Minibinder mutants against a YhcH/YjgK/YiaL family protein

Target, a YhcH/YjgK/YiaL family protein from Eubacteriales: MIYDNFSNLSAYKGLSKGLDKVIEWAKTHKVEELPLGRTEIDGSRVFVNVMEADTRPEEGAHYEVHRKYIDLQMDLEGSEDILVSSCYTPDANGFDDAADIGFGDGPLGNRSRLGDGMFALFLAGESHMPTVSNGSCTHVKKAVFKILSNEYYDEV

Starting binder: NEQFTPAEIERALRYARRELRRHGLSEEDFERFAQRFDRMLYSHSIDQTEEAFVAFVEQFIARLLQ

Predicted structure:
Amino acid sequence: MIYDNFSNLSAYKGLSKGLDKVIEWAKTHKVEELPLGRTEIDGSRVFVNVMEADTRPEEGAHYEVHRKYIDLQMDLEGSEDILVSSCYTPDANGFDDAADIGFGDGPLGNRSRLGDGMFALFLAGESHMPTVSNGSCTHVKKAVFKILSNEYYDEV
Amino acid sequence: NEQFTPAEIERALRYARRELRRHGLSEEDFERFAQRFDRMLYSHSIDQTEEAFVAFVEQFIARLLQ
């Protein structure tokens, strides 16, 4: 996972084809000005969802994992904590291929604070627990960039 | 783009419980549905429209009846 300020995003140029599209897009766009909902950057390969959410304590939150898409998450308003874990046990409902998501449980891992331009990037296969309360905010506005991994990028 | 209100979620879950029961599914199956739906909402992996919710219920039932 990567934890950095969005103002430093260009430091990660060359990591993936889709991330390079986000870096280029950010030169002429401000993520904080996007409307609620989906905005496409490179069709279904690279897009951003802007949403509102209520934070939960870690007891009410769950690890999630993606198989095809990289997640880049940041808060536009408010603040949350997001956890990452290398240990993950899938739940009984299994993986949803259409939504590219699975849910499960694991130990509490490294904890990163979002807000003030901070982002967390999770590679496909990295389980993460988003939108965890940090005690200061219960409601957030957030952006989630979905970035198709290099393995699949030229197949769509 | 709008989120379900708590009242809308409660109504949606009542609908889903009736639909699962109509197909002979158990209260345990409904508890699994409710958990899955909460996780999909929390991750924003489902559109919060009546159409998307009905489709999600139908897909869940279809998987269990296979």
């Amino acid at each position: 996972m990567i934890y950095d300020n969005f103002s430093n995003l260009s430091a990660y140029k060359g990591l993936s084809k889709g991330l390079d599209k986000v870096i280029e897009w950010a030169k002429t766009h401000k993520v904080e000005e996007l409307p609620l909902g989906r905005t496409e950057i490179d069709g279904s390969r690279v897009f951003v969802n802007v949403m509102e959410a209520d934070t939960r304590p870690e007891e009410g939150a769950h690890y999630e994992v993606h198989r095809k898409y990289i997640d880049l998450q940041m808060d536009l308003e408010g603040s949350e904590d997001i956890l990452v874990s290398s240990c993950y046990t899938p739940d009984a409902n299994g993986f949803d291929d259409a939504a590219d998501i699975g849910f499960g449980d694991g130990p509490l891992g490294n904890r990163s604070r979002l807000g003030d331009g901070m982002f967390a990037l999770f590679l496909a296969g990295e389980s993460h627990m988003p939108t965890v309360s940090n005690g200061s905010c219960t409601h957030v506005k957030k952006a989630v960039f979905k970035i198709l991994s290099n393995e699949y990028y030229d197949e769509v | 783009n709008e989120q379900f209100t708590p009242a809308e979620i409660e109504r949606a879950l009542r609908y889903a419980r009736r639909e699962l029961r109509r197909h002979g599914l158990s209260e345990e199956d409904f508890e699994r549905f409710a958990q899955r739906f909460d996780r999909m909402l929390y991750s924003h992996s489902i559109d919060q429209t009546e159409e998307a919710f009905v489709a999600f219920v139908e897909q869940f039932i279809a998987r269990l009846l296979q």

Every structure and binding outcome here comes from computation, and none from experiment.

1. N1S changes the binder's first residue, which only grazes target L36. Predicted affinity is about level with that of the starting design, which remains the incumbent, the best design so far. S1 brushes L36 just as lightly, so this end of the chain probably contributes little with either small polar side chain.

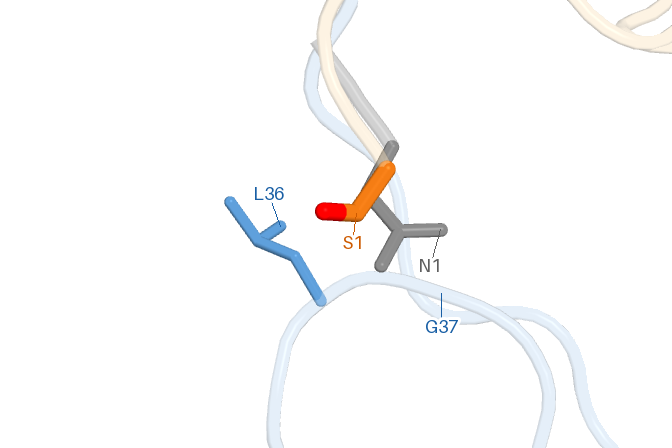
N1S, with the old side chain in gray, the new one in orange, and target L36 and G37 in blue. Throughout, dashed lines are the polar contacts of just the one model drawn; the description keeps to bonds found in a majority of the models.

2. Y42Q replaces a tyrosine in binder helix 2 that rests against target R56 and T131 and hydrogen-bonds to the backbone of P130 and T131. Predicted affinity holds steady, and the incumbent stays. Q42 makes no lasting contact with the target, and the binder docks differently. The new arrangement may compensate for the missing ring, so the tyrosine could still matter in the original one.

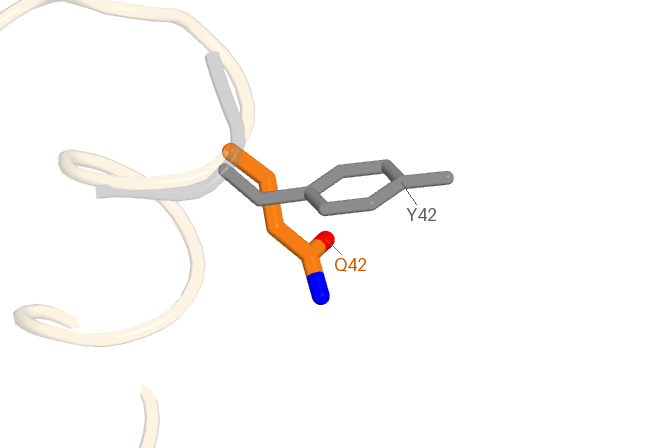
Y42Q, with the old binder laid onto the new pose and no target residue near enough to draw.

3. Q3M puts methionine in the binder's opening loop, where glutamine hydrogen-bonds to the backbone of target E52. There is no real change in predicted affinity, and Q3 is kept. M3 finds no stable partner, and binder R32 loses its hydrogen bond to the backbone of target A92. Neither bond appears essential.

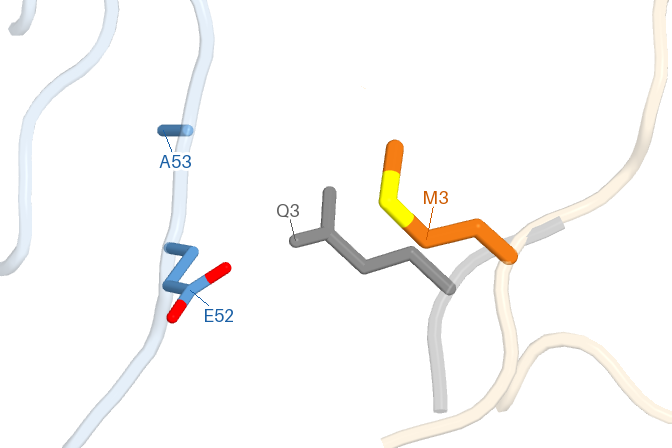
Q3M beside target E52 and A53.

4. R36V removes a helix 2 arginine that forms a salt bridge with target D91, lies against N93 and F103, and hydrogen-bonds to the backbone of G94. Predicted affinity falls, so the mutation is dropped. The mutant cannot be placed reliably on the target. The starting interface may depend on the arginine's contacts, or the β-branched valine may sit poorly in the helix.

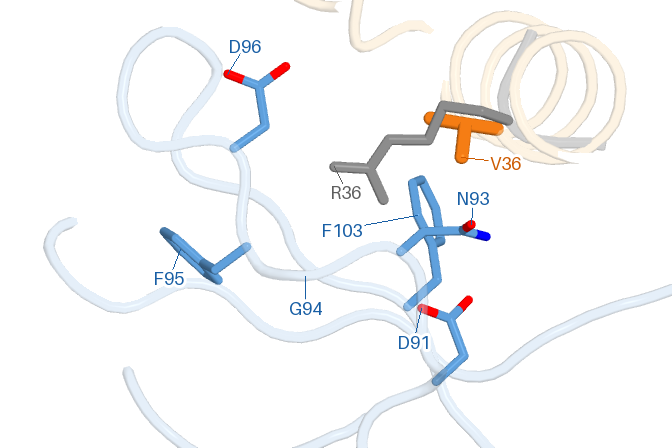
R36V with target D91, N93, G94, F95, D96 and F103.

5. Q35M swaps a polar side chain for a nonpolar one in helix 2, at a position in only glancing contact with target D91 and N93. The mutant is lower in predicted affinity, and the incumbent stands. Its docking is uncertain, and the faint contacts of the glutamine do not explain the loss.

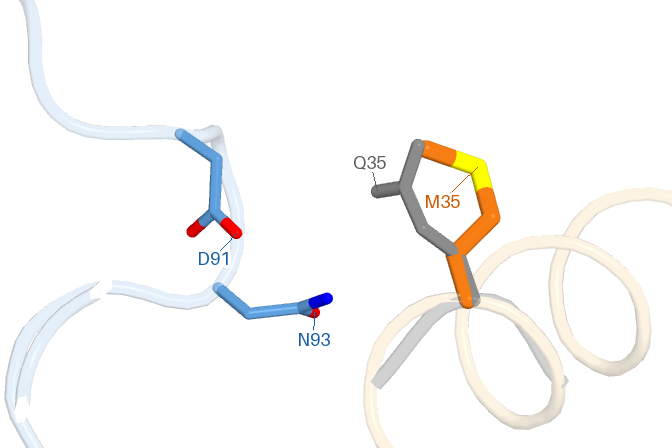
Q35M laid onto the earlier design's pose, near target D91 and N93.

6. Q3I returns to the binder glutamine that bonds to the backbone of target E52. Predicted affinity falls, and Q3 stays. No dependable binding arrangement emerges. Methionine gives up the same hydrogen bond at no evident cost, so the likelier problem is isoleucine's branched shape close to the loop backbone.

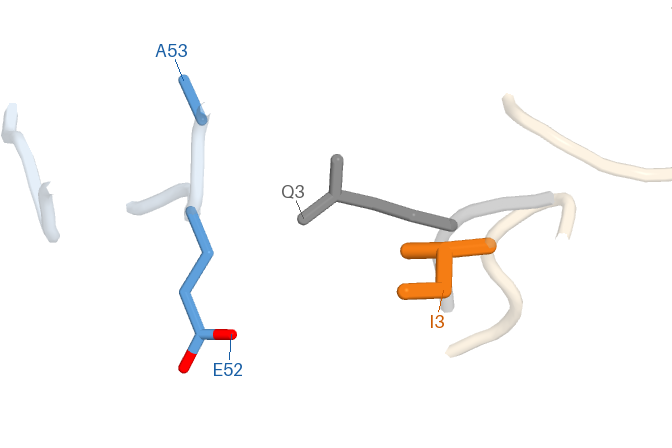
Q3I laid onto the earlier design's pose, beside target E52 and A53.

7. D38N neutralizes a helix 2 aspartate that forms a salt bridge with target R56. The result is a fall in predicted affinity, leaving the starting design as the incumbent. Where the mutant sits is unclear. Asparagine is nearly the same size as aspartate, which suggests that negative charge near R56 is what counts.

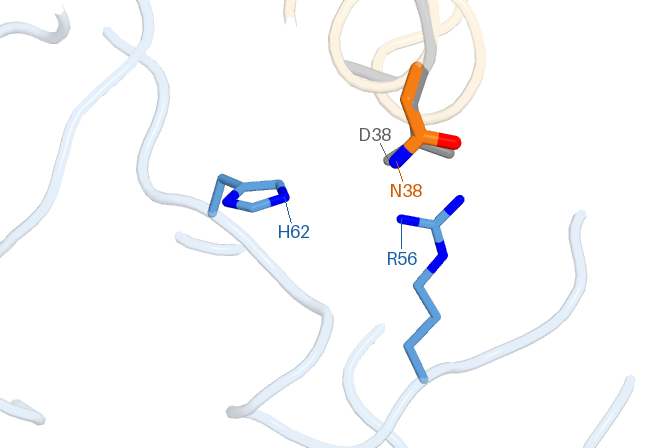
D38N laid onto the earlier design's pose, with target R56 and H62.

8. R39D reverses a charge in helix 2. The arginine hydrogen-bonds to target H62, leans on H62 and F103, and pairs with D91. Predicted affinity rises, and this mutant becomes the incumbent. D39 keeps the H62 and F103 contacts, although it now lies near the like charge of D91. Binder Q35 gains contact with target H62, and binder H44 with target N49. Binder Y42 trades its hydrogen bond to the backbone of target T131 for one to that of D54, while binder D38 loses its salt bridge to target R56. An acid may suit the neighborhood of R56 and H62 better than arginine does, but with so many shifts the cause is uncertain.

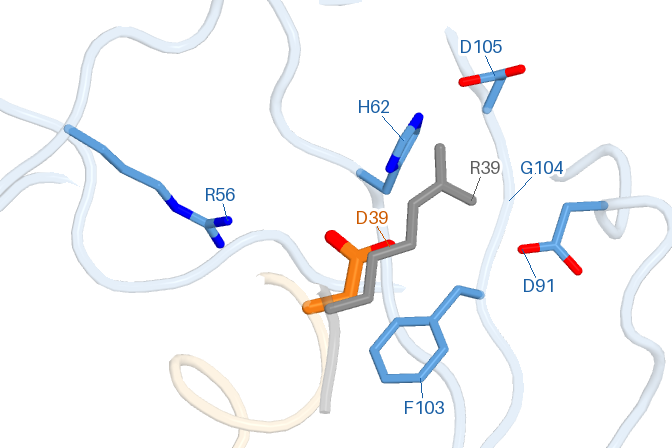
R39D among target R56, H62, D91, F103, G104 and D105.

9. H44G strips the side chain from a binder loop residue that lies against target N49 and M51. Against the R39D incumbent, predicted affinity falls sharply, and the mutation is not kept. The mutant has no well-defined position on the target. This design plausibly needs the histidine's packing, or cannot afford the extra flexibility that glycine gives a loop.

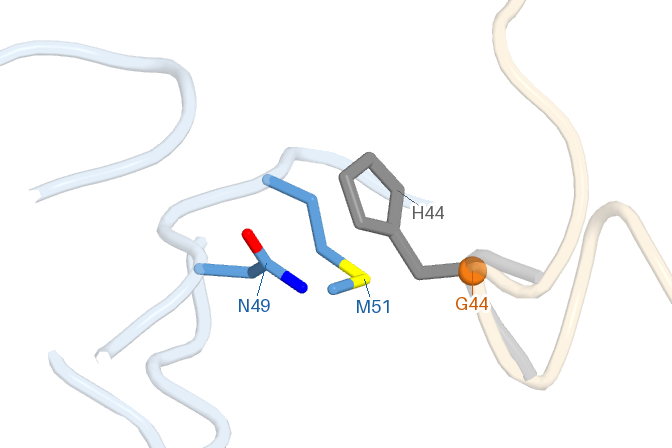
H44G laid onto the earlier design's pose, next to target N49 and M51.

10. M40L exchanges one hydrophobic residue for another in helix 2, where methionine rests on target F103. A large fall in predicted affinity follows, and M40 stays. The bound arrangement can no longer be predicted with confidence. Hydrophobicity alone seems insufficient here: the slender, flexible methionine may fit a space that the forked leucine cannot.

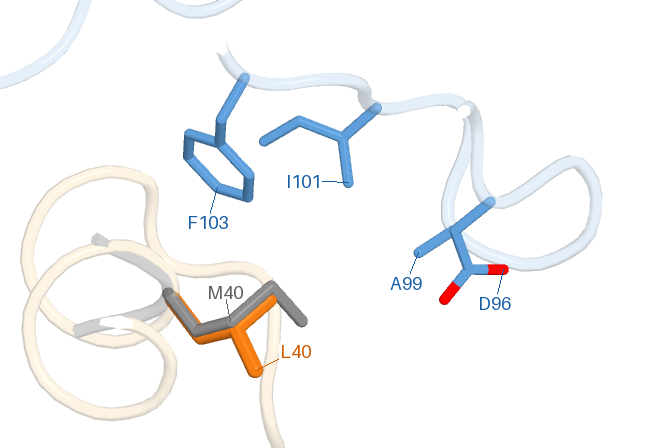
M40L with target D96, A99, I101 and F103.

11. Q59R lengthens and charges a helix 3 side chain that has no consistent contact with the target. Predicted affinity rises, and the incumbent now carries R39D and Q59R. R59 forms a salt bridge with target D96 and lies against A98, while binder E2 picks up contact with target G37. The likely benefit is that arginine reaches an acidic target loop, giving helix 3 an anchor on it.

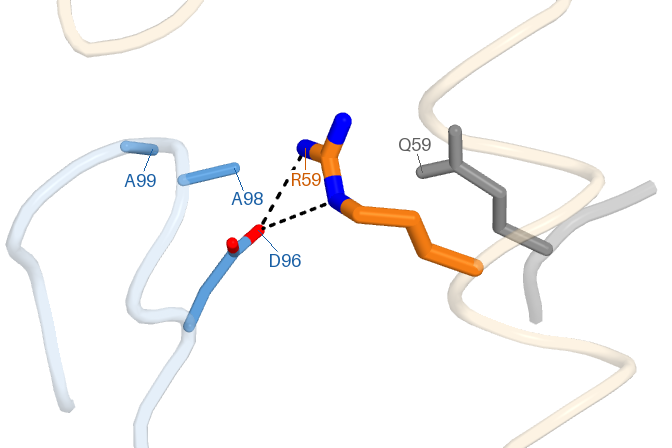
Q59R with target D96, A98 and A99.

12. F56H puts a smaller, more polar ring in helix 3, where phenylalanine just skims target D96. Predicted affinity falls, so F56 is retained. H56 has the same marginal contact, but binder R32 loses its hydrogen bond to target N93. The effect may be indirect, with phenylalanine helping to hold the binder's helices in position.

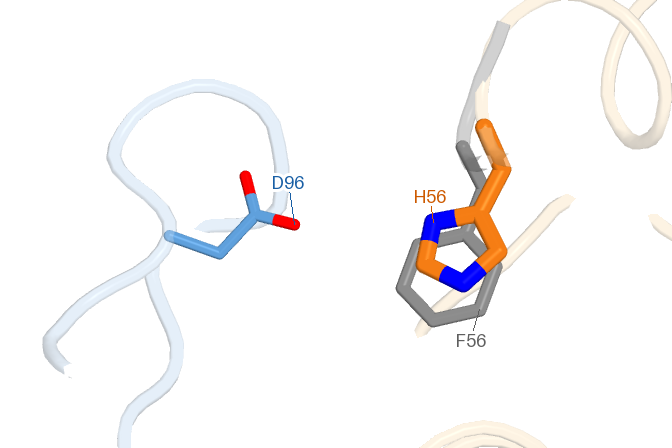
F56H near target D96.

13. R36A cuts back to a methyl group the binder arginine that engages target D91, N93, G94 and F103. Predicted affinity is essentially unchanged, as is the incumbent. A36 only brushes N93 and F103. Binder R59 and R63 settle against target D96, and binder F60 against target N93, while binder E2 and Q3 lose contact with target G37 and M51, respectively. Closer packing by helix 3 may offset the missing arginine. The contrast with R36V could reflect alanine's better fit in a helix or the support of R39D and Q59R.

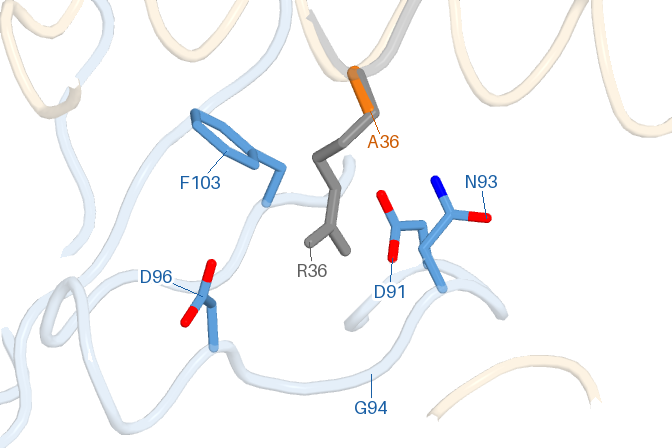
R36A with target D91, N93, G94, D96 and F103.

14. H44G is now made in the incumbent carrying both R39D and Q59R, where the histidine still lies against target N49 and M51. Predicted affinity rises, and H44G joins the mutations carried forward. The G44 backbone hydrogen-bonds to N49. Binder S45 leaves target I101 and hydrogen-bonds to K146, binder D47 forms a salt bridge with target R38, and binder R59 adds packing against target D96. The contact between binder E2 and target G37 is lost. Glycine appears to let the loop rearrange and reach new polar partners. Only Q59R separates this sequence from mutant 9, so the helix 3 anchor may be what makes a freer loop useful.

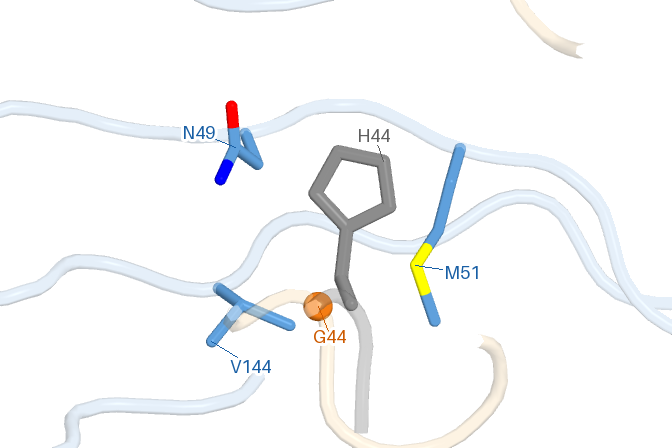
H44G with target N49, M51 and V144.

15. D39H replaces the binder aspartate, which in the current incumbent forms a salt bridge with target R56, hydrogen-bonds to H62, and touches H62 and F103. Predicted affinity falls steeply, and D39 stays. H39 still rests against both rings but makes neither polar interaction. Binder D38 regains its bridge to target R56, and binder R59 loses packing against target D96. The acid at position 39 probably supplies something that ring contact and the neighboring aspartate cannot replace.

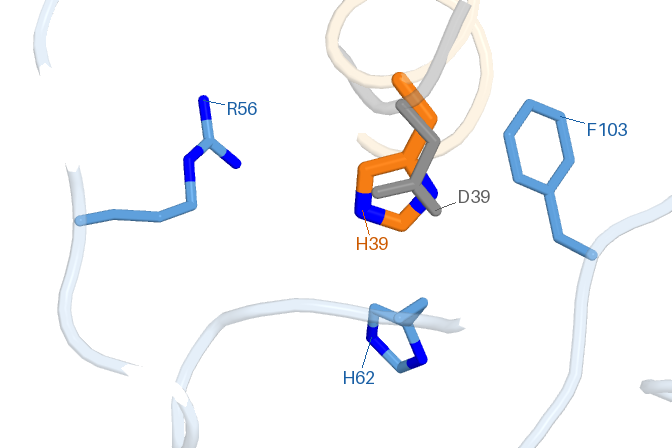
D39H with target R56, H62 and F103.

16. M40E introduces a charge where the binder methionine nestles against target I101 and F103. The fall in predicted affinity is large, and the incumbent is retained. No convincing placement is found for the mutant. Burying a carboxylate against these nonpolar side chains is likely to be costly. Together with M40L, this suggests that the site selects for shape as well as hydrophobicity.

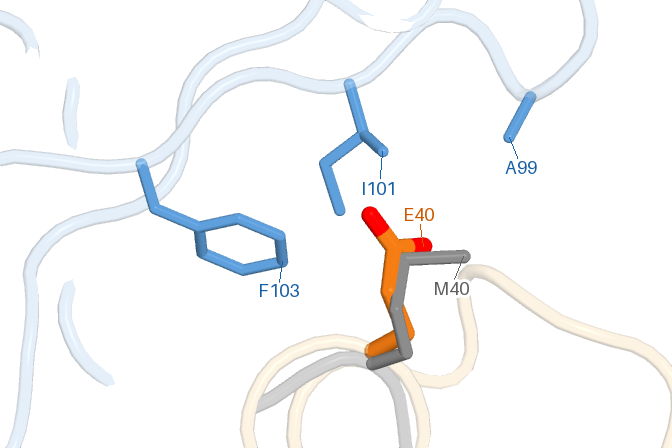
M40E laid onto the earlier design's pose, with target A99, I101 and F103.

17. R36Q substitutes a neutral amide for the binder arginine, which still pairs with target D91, contacts N93 and F103, and bonds to the G94 backbone. Predicted affinity hardly moves, so R36 remains. Q36 keeps only the contact with F103. As with R36A, the arginine's polar network looks dispensable in a design that carries R39D and Q59R.

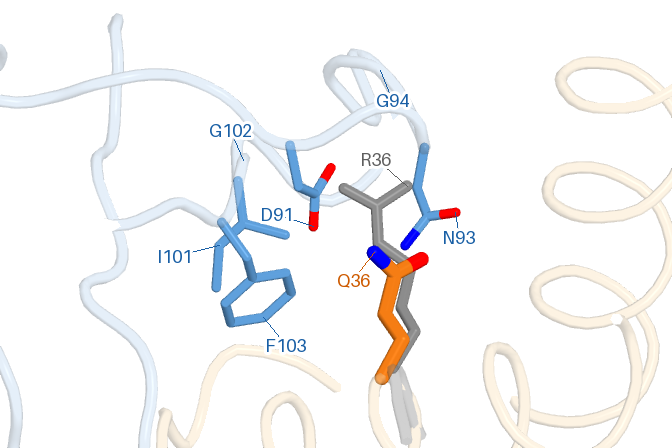
R36Q with target D91, N93, G94, I101, G102 and F103.

18. D39E adds a methylene to the binder acid that engages target R56, H62 and F103. The mutant and the incumbent are about equal in predicted affinity, and D39 is kept. E39 preserves the salt bridge and the packing against both rings, with its hydrogen bond going to the H62 backbone. Charge seems to matter more than length at this position.

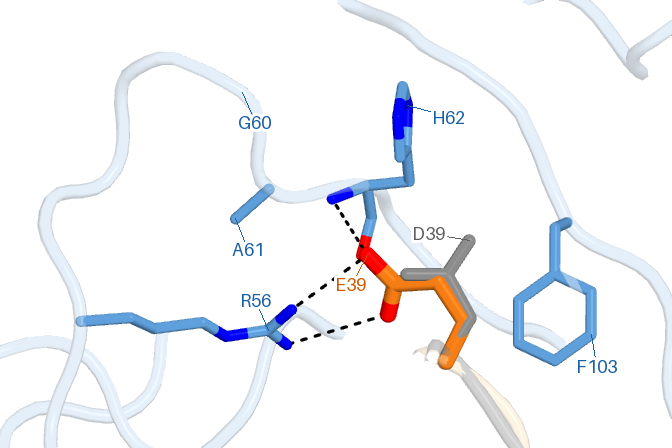
D39E with target R56, G60, A61, H62 and F103.

The best design overall is mutant 14, which carries R39D, H44G and Q59R. Its predicted affinity is far above that of the starting design, and its interface is modelled with confidence.

Final binder: NEQFTPAEIERALRYARRELRRHGLSEEDFERFAQRFDDMLYSGSIDQTEEAFVAFVERFIARLLQ

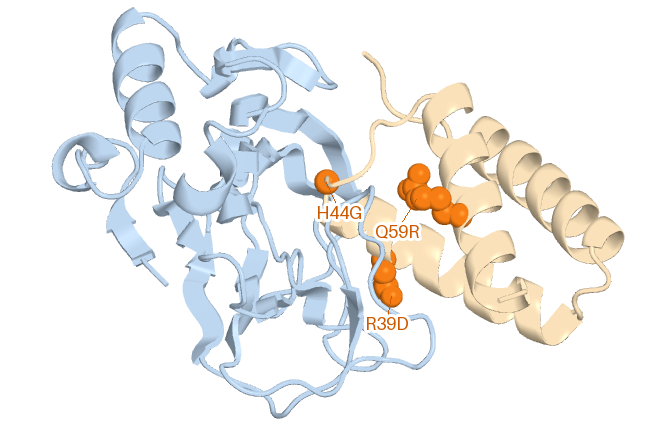
The whole final complex, with the target in pale blue, the binder in pale orange, and the side chains that differ from the start as orange spheres.

Against this target, the predictions favor an acid and a methionine side by side on binder helix 2. At position 39, aspartate or glutamate meets target R56 and H62, whereas arginine does less well and histidine much less well than aspartate. At position 40, methionine covers target I101 and F103, and both leucine and glutamate bring large predicted losses. On helix 3, the predictions favor arginine at position 59, paired with target D96. With that arginine present, glycine is preferred at position 44, and its loop meets target N49, K146 and R38. Without it, the same glycine is strongly disfavored.

The predictions also favor keeping binder Q35, D38 and F56, though each is compared with just one alternative, and avoiding isoleucine at position 3 and valine at position 36. They tolerate serine at position 1, methionine at 3, glutamine at 42 with altered docking, and alanine or glutamine at 36 in the later designs. A well-connected residue can therefore be replaceable while a barely engaged one matters, and each preference is safest in the sequence background where it appears.